# Sequence swaps in a minibinder against a Lentzea DUF6292 protein

The target was a DUF6292 domain-containing protein from Lentzea, possibly a single domain of it.

Target sequence: MTTTTSPSDDRSALGRRAAPEKTSEGTHLLTSALDRYVRQVAGVLGVPVEGVSFEVTDTATAYIALGDRAAAFPGRDVMLVWSATQGWAVSIETEPGEPLIALGRLSGDVVQAPERVVSFVAESLARCEAQPSPVVRPPSMGWSDLAECMDHYTS

Starting binder sequence: GIRRLLELVLERLRRARRTLLAARGPHAYYTYRHTAFMVRLAIELLRRYRRELIENNAPESLPRFYERMIRRIRRLADKIMADIRRLAQ

Predicted complex (target, then binder):
């Protein structure tokens, strides 16, 4: 992932509300919604609760420890990750100091149907070669709006 | 900011070590994998902040500080990961 623009846009109090906001309420709403959404994705993938983690802090991320291996890297663990800025991606797990080996990134909305995420994982694991992650960032979405999108799929 | 990110990374490394001491079976394995991912995120964010400082002609001491913090985090993570691997055997 390469840098594009500063993530912080400390908004003017003069009524500019175009930028996404990270409020205490938005953080709580997203934390709850992400918990439910990621559990549903992991459940369809057959990943036990111990293999699922998420965090909503200065950033919003989730991690799913896949049990299946990629055809191109049969001896390596694979992870499925989500972030509020990049959406879903599948990568070979490497040590923190080693380069990441990306298998694919789900294009389109950062929140998508769990079934689409599952088919994306299957597609990524079947590919014969690693695929660099795109650098292009989708427009940011407010955390309350992200939570609503997630709740659409988990309600 | 950067101070908050560093605090989060350090707290996660300490939690991972505590969890491993109490771990049984798959919990230790998943703790290791998740910890490795979180360390990677922190290093990538620190590298991005360092690049932005250089591109904006910040005083040289600032990107050097970030470089030192990246090295420190890597060394601590290596020790914790080695401990986790050793205990998982």
């Amino acid at each position: 992932m390469t840098t594009t623009t500063s993530p912080s846009d400390d908004r003017s109090a003069l009524g500019r509300r175009a930028a996404p906001e990270k409020t205490s309420e938005g953080t709580h709403l997203l934390t709850s919604a992400l918990d439910r959404y990621v559990r549903q994705v992991a459940g369809v993938l057959g990943v036990p609760v111990e293999g699922v983690s998420f965090e909503v802090t200065d950033t919003a991320t989730a991690y799913i420890a896949l049990g299946d291996r990629a055809a191109a890297f049969p001896g390596r663990d694979v992870m499925l990750v989500w972030s509020a800025t990049q959406g879903w991606a599948v990568s070979i797990e490497t040590e923190p100091g080693e380069p990441l080996i990306a298998l694919g990134r789900l294009s389109g909305d950062v929140v998508q149907a769990p079934e689409r995420v599952v088919s994306f994982v299957a597609e990524s694991l079947a590919r014969c070669e690693a695929q660099p992650s795109p650098v292009v960032r989708p427009p940011s979405m407010g955390w309350s709006d992200l939570a609503e999108c997630m709740d659409h799929y988990t309600s | 900011g950067i101070r908050r990110l560093l605090e989060l990374v350090l707290e996660r490394l300490r939690r991972a070590r505590r969890t491993l001491l109490a771990a049984r079976g798959p919990h230790a394995y998943y703790t290791y994998r998740h910890t490795a991912f979180m360390v990677r995120l922190a290093i990538e964010l620190l590298r991005r902040y360092r690049r932005e400082l250089i591109e904006n002609n910040a005083p040289e001491s600032l990107p050097r500080f970030y470089e030192r913090m990246i090295r420190r985090i890597r060394r601590l993570a290596d020790k914790i990961m080695a401990d986790i691997r050793r205990l998982a055997q």

All structures and effects on binding described here were predicted by computation, and none was measured.

## Trial 1: R40->M and E52->I

Binder R40 hydrogen-bonded to the backbone of a target loop at T94, E95 and E98, bonded to the T94 side chain, and rested against L100. Binder E52 had no consistent partner. Put simply, R40->M with E52->I was predicted to make this binder stick less tightly, so the starting design remained the parent sequence, the best so far and the basis for further swaps.

The variant could not be placed reliably on the target. Methionine cannot reproduce arginine's hydrogen bonds, but its effect could not be separated from that of the isoleucine.

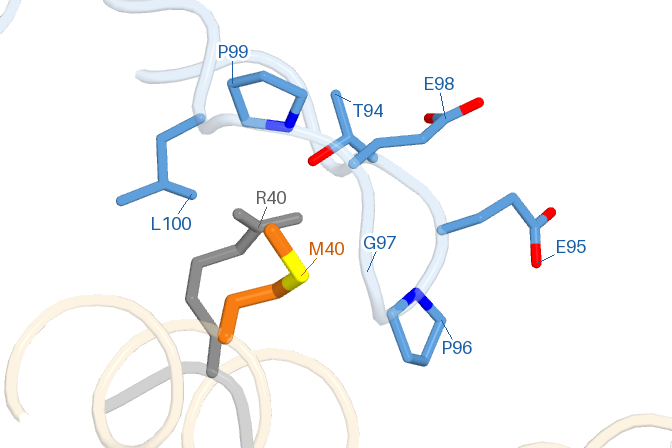
R40->M beside target residues T94 to L100, with the old side chain gray, the new one orange and the target's residues blue. Only one of the repeated predictions is pictured each time, with dashes for its possible hydrogen bonds; the discussion ignores those that don't recur across predictions.

## Trial 2: R12->K, R33->L and M38->F

Binder R12 formed a salt bridge with target E55, which binder M38 only grazed. Binder R33 paired with target D77 and E93, lay against A65, and hydrogen-bonded to the backbone of L66 and V78. The triple variant was expected to bind far less tightly than the parent sequence.

No dependable binding mode emerged. Leaving an acidic patch without its arginine partner was a plausible cause, although the other swaps may have contributed.

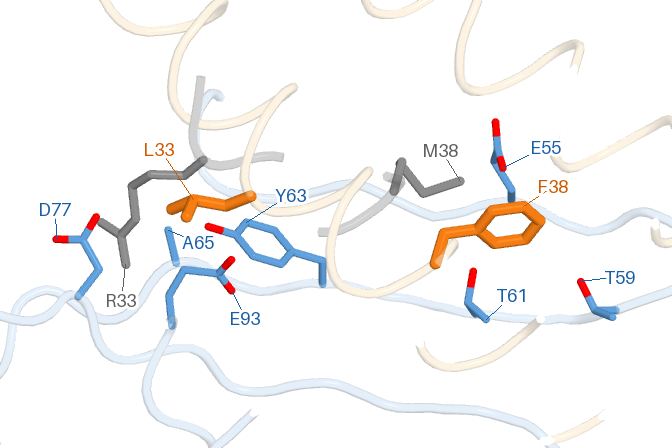
R33->L and M38->F, with target E55, Y63, A65, D77 and E93.

## Trial 3: M38->I

This swap changed only binder M38, with its marginal contact to target E55. The predicted annotation for M38->I was affinity-reducing, and the parent sequence was kept.

The variant's position on the target was uncertain. So faint an original contact explained little, though isoleucine, which branches close to the backbone, may have fitted this helical site less comfortably than flexible methionine.

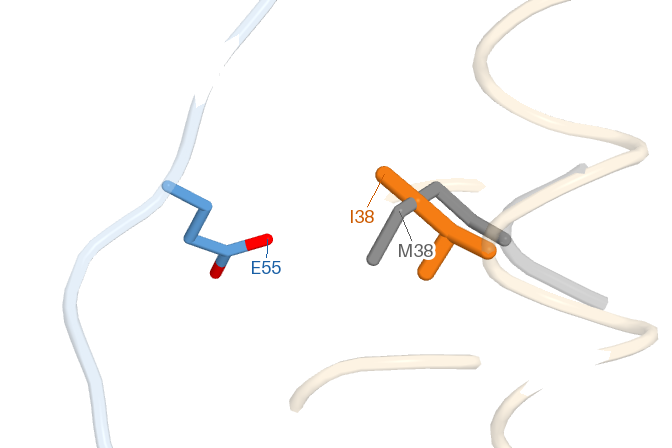
M38->I near target E55, with the variant laid onto the parent's pose.

## Trial 4: F37->M and R40->P

Binder F37 sat on the target's strand residues Y63, M79 and V81, while binder R40 held the loop around target T94. For binding to the target, F37->M with R40->P was predicted to be strongly detrimental, and neither swap was kept.

The prediction gave no trustworthy complex. Proline lacks the backbone hydrogen that a helix needs and probably disturbed the binder's second helix, while methionine may have covered the hydrophobic patch less well than a ring.

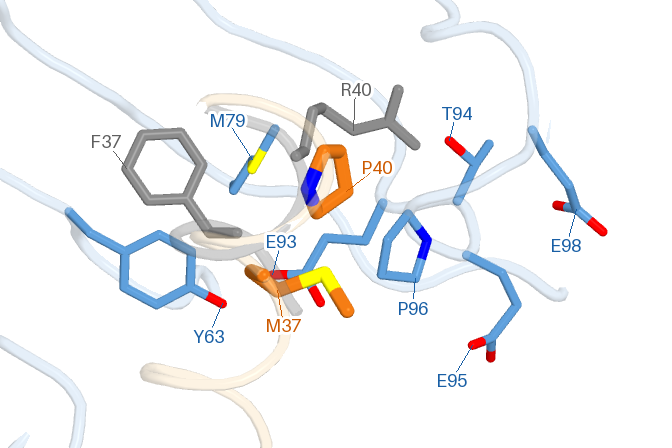
F37->M and R40->P laid onto the parent's pose, near target Y63, M79, T94, E95 and E98.

## Trial 5: L8->A, Y30->N and F37->W

Binder L8 touched target T57, binder Y30 lay across target P48, E50, G51 and A65, and binder F37 covered target Y63, M79 and V81. Put simply, these swaps together made the binder stick less tightly in the prediction, and they were dropped.

The binder shifted. Its A8 met target D58, its N30 bonded to the target's E50 backbone and touched Y63, and its W37 contacted target T61, M79, V81, W82 and S83. Despite gains elsewhere, binder R33 lost its backbone hydrogen bonds to target L66 and V78. Removing the broad tyrosine ring may have loosened that region, but no swap was isolated.

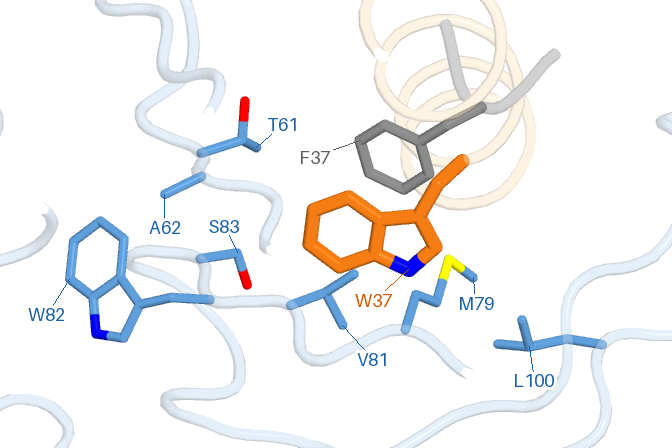
F37->W among target T61, M79, V81, W82 and S83.

## Trial 6: R51->Y

Binder R51, farther along the second helix, made no lasting contact with the target. The R51->Y variant was expected to bind less tightly than the parent sequence.

No reliable bound arrangement was found, and the contacts did not explain the loss.

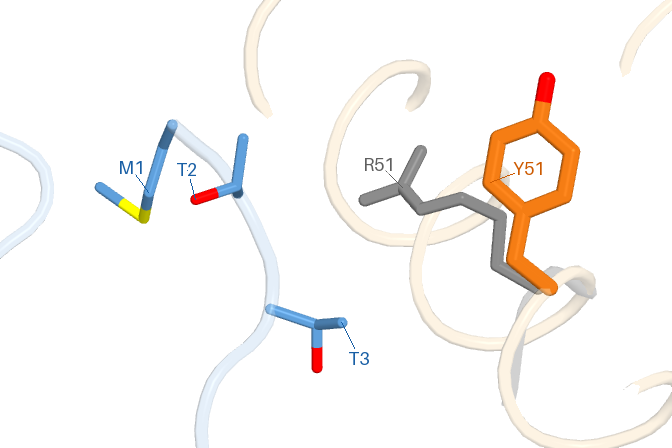
R51->Y laid onto the parent's pose, with target M1, T2 and T3.

## Trial 7: R40->H

Here binder R40, which bonded to target T94, E95 and E98 and touched L100, was changed alone. The predicted annotation for R40->H was roughly affinity-neutral, and the parent sequence kept its arginine.

Histidine preserved the contact with target L100 but none of the loop hydrogen bonds. The binder shifted, its L8 reaching target D58 and its Y30 leaving target P48. That adjustment may have compensated, which cautioned against blaming trials 1 and 4 solely on the lost hydrogen bonds.

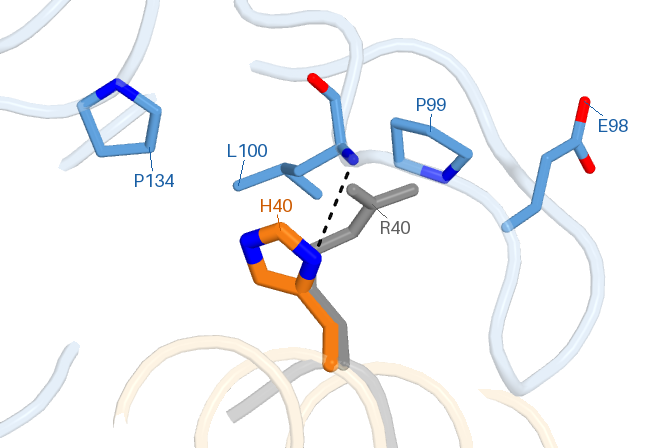
R40->H near target E98, P99, L100 and P134, with the old binder laid onto the new pose.

## Trial 8: M38->H

Binder M38, which only brushed target E55, was replaced by a polar ring. For binding to the target, M38->H was predicted to be beneficial, and this variant became the parent sequence.

Binder H38 hydrogen-bonded to target S53, taking over from binder H34, and leaned on target F54. Elsewhere, binder R12 also bonded to target S53, binder L45 reached target T59, and binder Y49 bonded to target D58. Histidine probably suited this largely polar strand because it offered hydrogen bonding that methionine and isoleucine could not match.

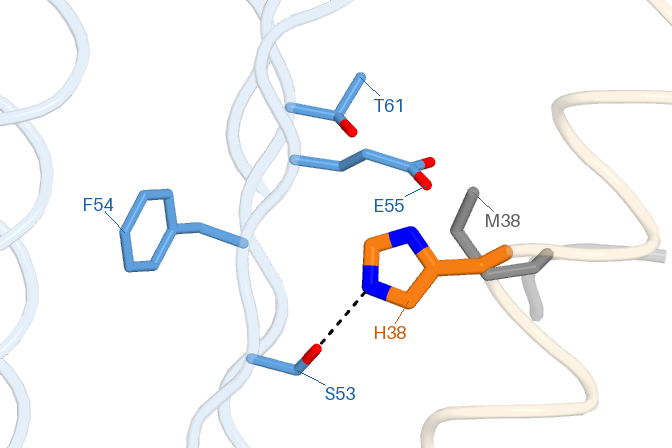
M38->H beside target S53, F54, E55 and T61.

## Trial 9: H34->R and L45->K

Binder H34 rested on target S53 and Y63, and binder L45 on target T59. Put simply, H34->R with L45->K was predicted to make the binder stick more tightly, and both swaps entered the parent sequence.

Binder R34 kept the old contacts and added target E50, including a backbone hydrogen bond. Binder K45 formed salt bridges with target E55 and D58 and hydrogen bonds with T57 and T59. Binder H38 also gained a bond to target E55, although binder R12 and Y32 lost hydrogen bonds. Both swaps put positive charge beside acidic residues, a likely source of the gain, but their separate shares were unknown.

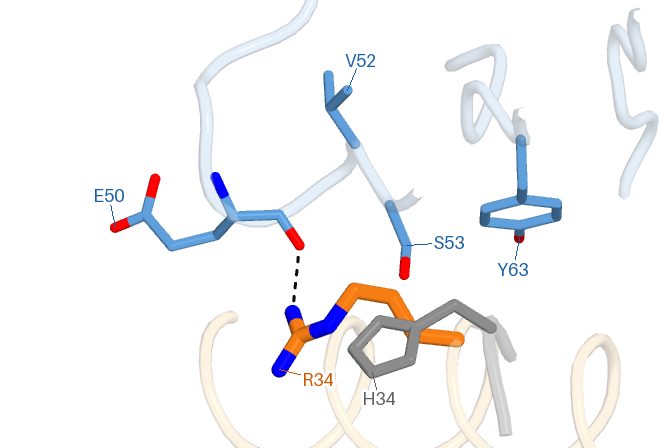
H34->R beside target E50, V52, S53 and Y63.

## Trial 10: R33->W and A36->W

In this parent, binder R33 paired with target E93, hydrogen-bonded to Y63 and the backbone of L66 and V78, and touched A65 and D77. Binder A36 sat against target P96. The double tryptophan variant was expected to bind less tightly than the parent sequence and was set aside.

Binder W33 bonded to target D77 and contacted E93 and T94, while binder W36 stayed on target P96. Binder I43 and R47 lost their contacts around target P96 and G97. The added bulk apparently did not make up for arginine's charge and backbone bonds, though either swap could have been responsible.

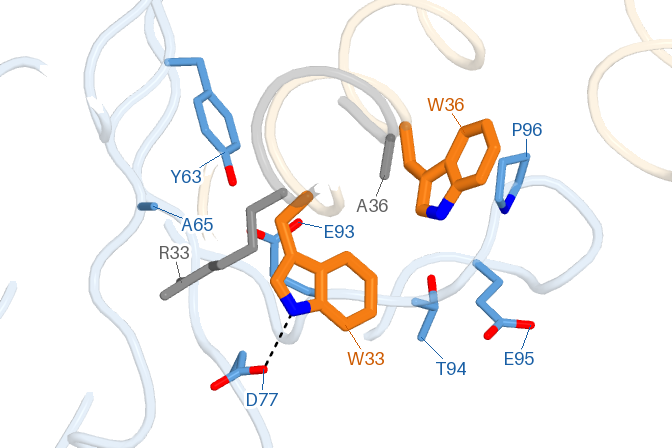
R33->W and A36->W, with target Y63, D77, E93, T94 and P96.

## Trial 11: Y30->R and R33->V

Binder Y30 covered target P48, E50, G51 and A65. One helical turn away, binder R33 held target E93, Y63 and the backbone of L66 and V78. For binding to the target, Y30->R with R33->V was computed to be highly detrimental, leaving the parent sequence unchanged.

The variant found no convincing placement. Valine is too short and nonpolar to replace those bonds, and an arginine at binder position 30 apparently offered no rescue.

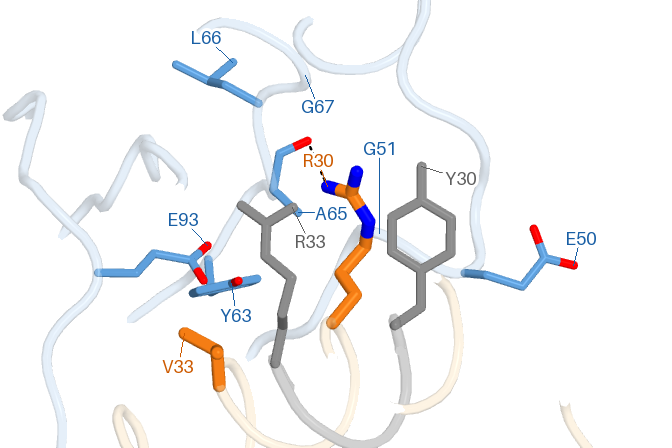
Y30->R and R33->V, with target E50, G51, Y63, A65, L66 and E93.

## Trial 12: A36->L and L41->P

Binder A36 touched target P96, and binder L41 touched target T61. The predicted annotation for A36->L with L41->P was affinity-reducing, so neither was carried forward.

The binder adopted a different pose in which neither new residue held a stable contact. A proline within the main binding helix was the likelier cause, although leucine at binder position 36 was never tested alone.

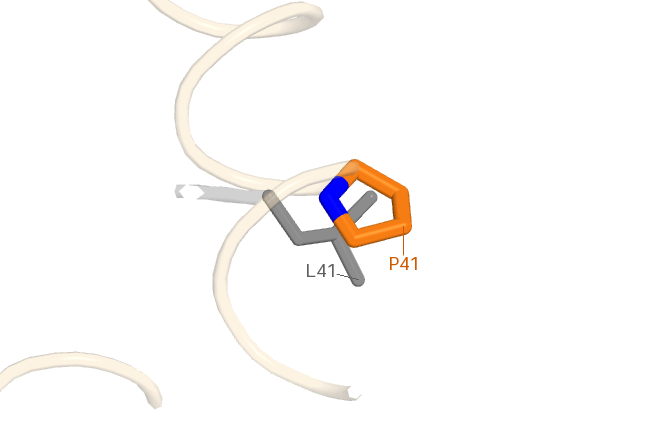
L41->P with the old binder laid onto the new pose and no target residue close enough to draw.

## Trial 13: R33->F, F37->I and R40->W

Binder R33 engaged the site around target E93, binder F37 lay on target Y63 and V81, and binder R40 bonded to the target loop at T94, E95 and E98. Put simply, this combination was predicted to make the binder stick far less tightly, and the parent sequence stood.

No credible complex was obtained. Changing successive turns of the binding face probably removed too much charge pairing and shape fit at once.

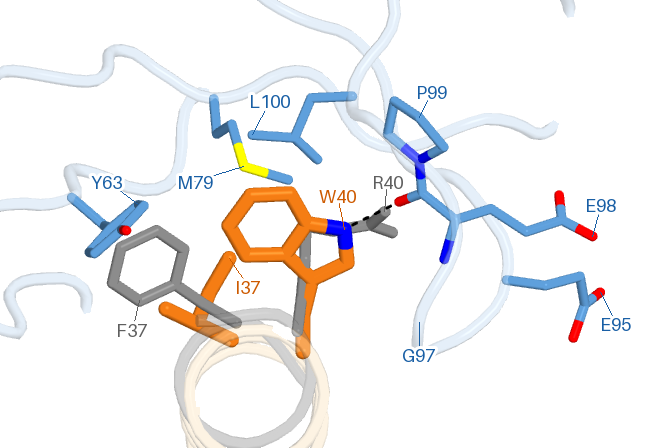
F37->I and R40->W, with target Y63, M79, E95, E98 and L100.

## Trial 14: H27->N, F37->W and H38->T

Binder H27, in a loop, just reached target E50. Binder F37 contacted target Y63 and V81, and binder H38 hydrogen-bonded to target S53 and E55. The triple variant was expected to bind more tightly than the parent sequence, and it took over that role.

Binder N27 settled against target P48 and E50, and binder W37 spanned target Y63, M79 and V81, while binder T38 had no regular partner. Binder R33 and R48 gained salt bridges to target D77 and D58, respectively, though binder R33 and R34 lost contacts with target Y63.

The larger ring may have covered the hydrophobic patch better. However, F37->W had also appeared in the unfavorable trial 5, so it could not be credited alone.

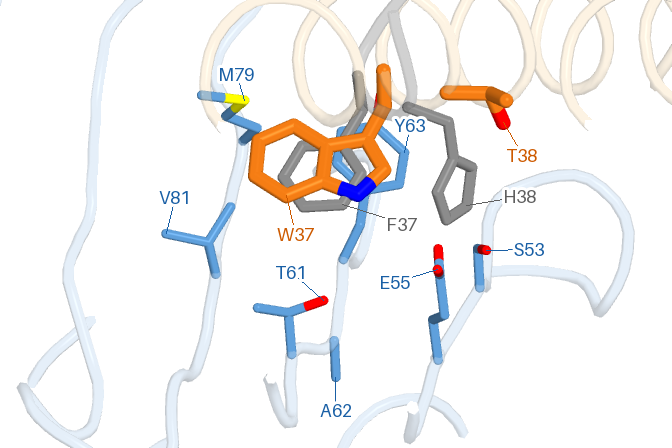
F37->W and H38->T, with target S53, E55, Y63, M79 and V81.

## Trial 15: R34->Q and R40->K

Binder R34 hydrogen-bonded to the backbone of target V49 and E50, and binder R40 to that of target T94, E95 and E98. For binding to the target, R34->Q with R40->K was predicted to be severely detrimental, and both arginines stayed.

The bound arrangement became uncertain. Glutamine gave up charge and reach, while lysine kept the charge without arginine's broad hydrogen-bonding group. Since an earlier parent had tolerated R40->H, binder position 34 may have mattered more, but this trial could not establish that.

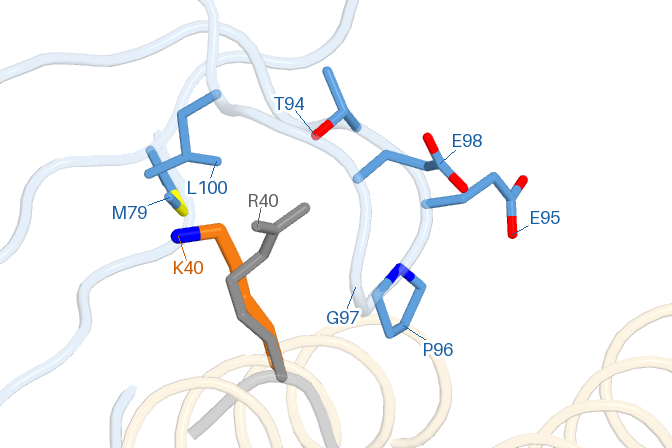
R40->K laid onto the parent's pose, near target T94, E95, P96, E98 and L100.

## Trial 16: T31->S

Binder T31 made only glancing contact with target E50, and the swap removed just a methyl group. The predicted annotation for T31->S was strongly affinity-reducing, so the parent sequence retained threonine.

Serine grazed target E50 in the same way, and the contacts offered no explanation for so large an effect.

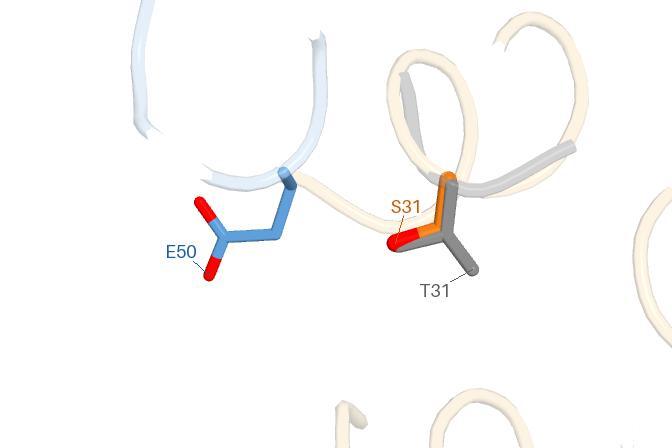
T31->S beside target E50.

## Trial 17: L41->E

Binder L41 now lay just within reach of target E55 and T61. Put simply, L41->E was predicted to make this binder stick far less tightly, and it was not kept.

The binder took up a different pose, with no persistent contact from its new glutamate. Repulsion from target E55 was a reasonable inference. Losing a hydrophobic, helix-favoring leucine may also have mattered, which would fit the proline variant in trial 12.

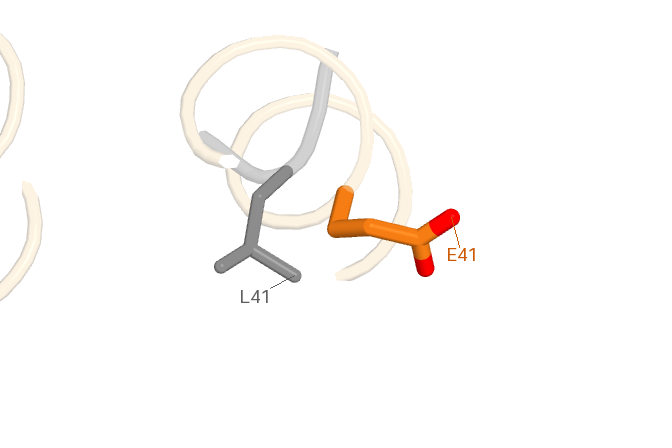
L41->E with the old binder laid onto the new pose and no target residue near enough to show.

## Trial 18: A36->K

Binder A36 only skimmed target P96 in this parent. The A36->K variant was expected to bind more tightly than the parent sequence, and it was carried forward.

Binder K36 lay against target P96 and formed a salt bridge with target E95. Binder L5 gained contact with target D58 and binder R12 with target F54 and E55, while binder I43 and R47 let go of the loop around target G97. Lysine probably suited the site because its hydrocarbon stem could meet the proline while its tip paired with the glutamate. The tryptophan and leucine tried earlier, each alongside another swap, offered no such charge.

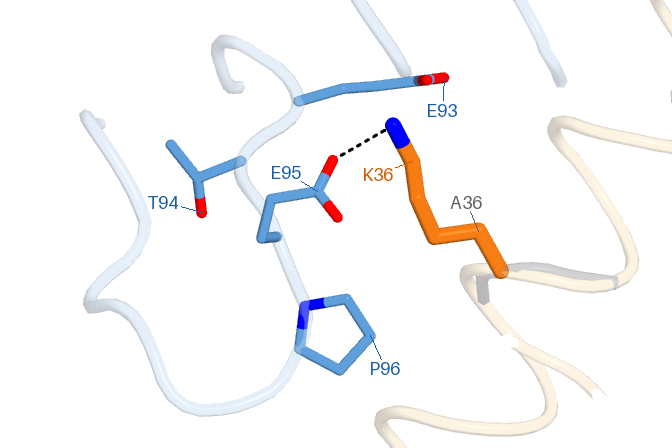
A36->K beside target E93, T94, E95 and P96.

## The resulting design and what the target favors

The best design overall came from trial 18 and was predicted to bind far better than the start, with a confidently modelled interface. Its net changes were H27->N, H34->R, A36->K, F37->W, M38->T and L45->K.

Final binder sequence: GIRRLLELVLERLRRARRTLLAARGPNAYYTYRRTKWTVRLAIEKLRRYRRELIENNAPESLPRFYERMIRRIRRLADKIMADIRRLAQ

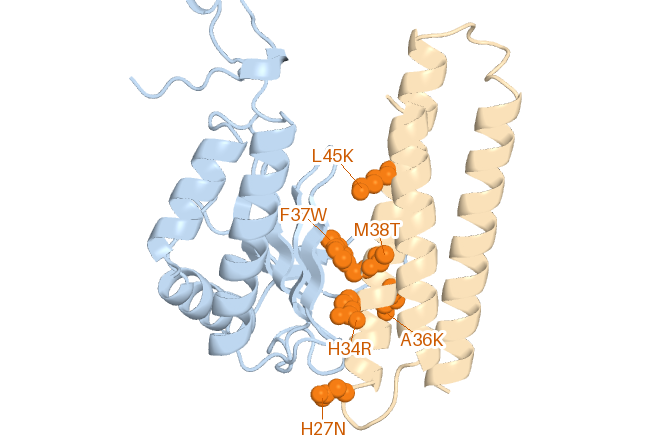
The whole final complex, with the target pale blue, the binder pale orange and the side chains that differ from the start as orange spheres.

The predictions favored a helix bearing aromatic residues among long, positively charged ones. Binder Y30 covered the target surface around P48 and G51, and binder W37 covered target Y63, M79 and V81. Around them, binder R33 paired with target D77 and E93, binder K36 with target E95, binder R12 and K45 with target E55, and binder R48 with target D58.

Arginine appeared well suited to exposed target backbone, as at binder positions 33, 34 and 40. Every variant lacking R33 fared worse, though all carried other swaps, whereas position 40 tolerated histidine. At the binder's position 38, the favored designs had polar histidine or threonine, and at position 27 the best had asparagine against target E50.

The predictions argued against proline in the binding helix, glutamate at binder position 41, and hydrophobic replacements for the central arginines. They also favored keeping binder T31 and R51, whose replacement weakened predicted binding even though they made little or no contact with the target.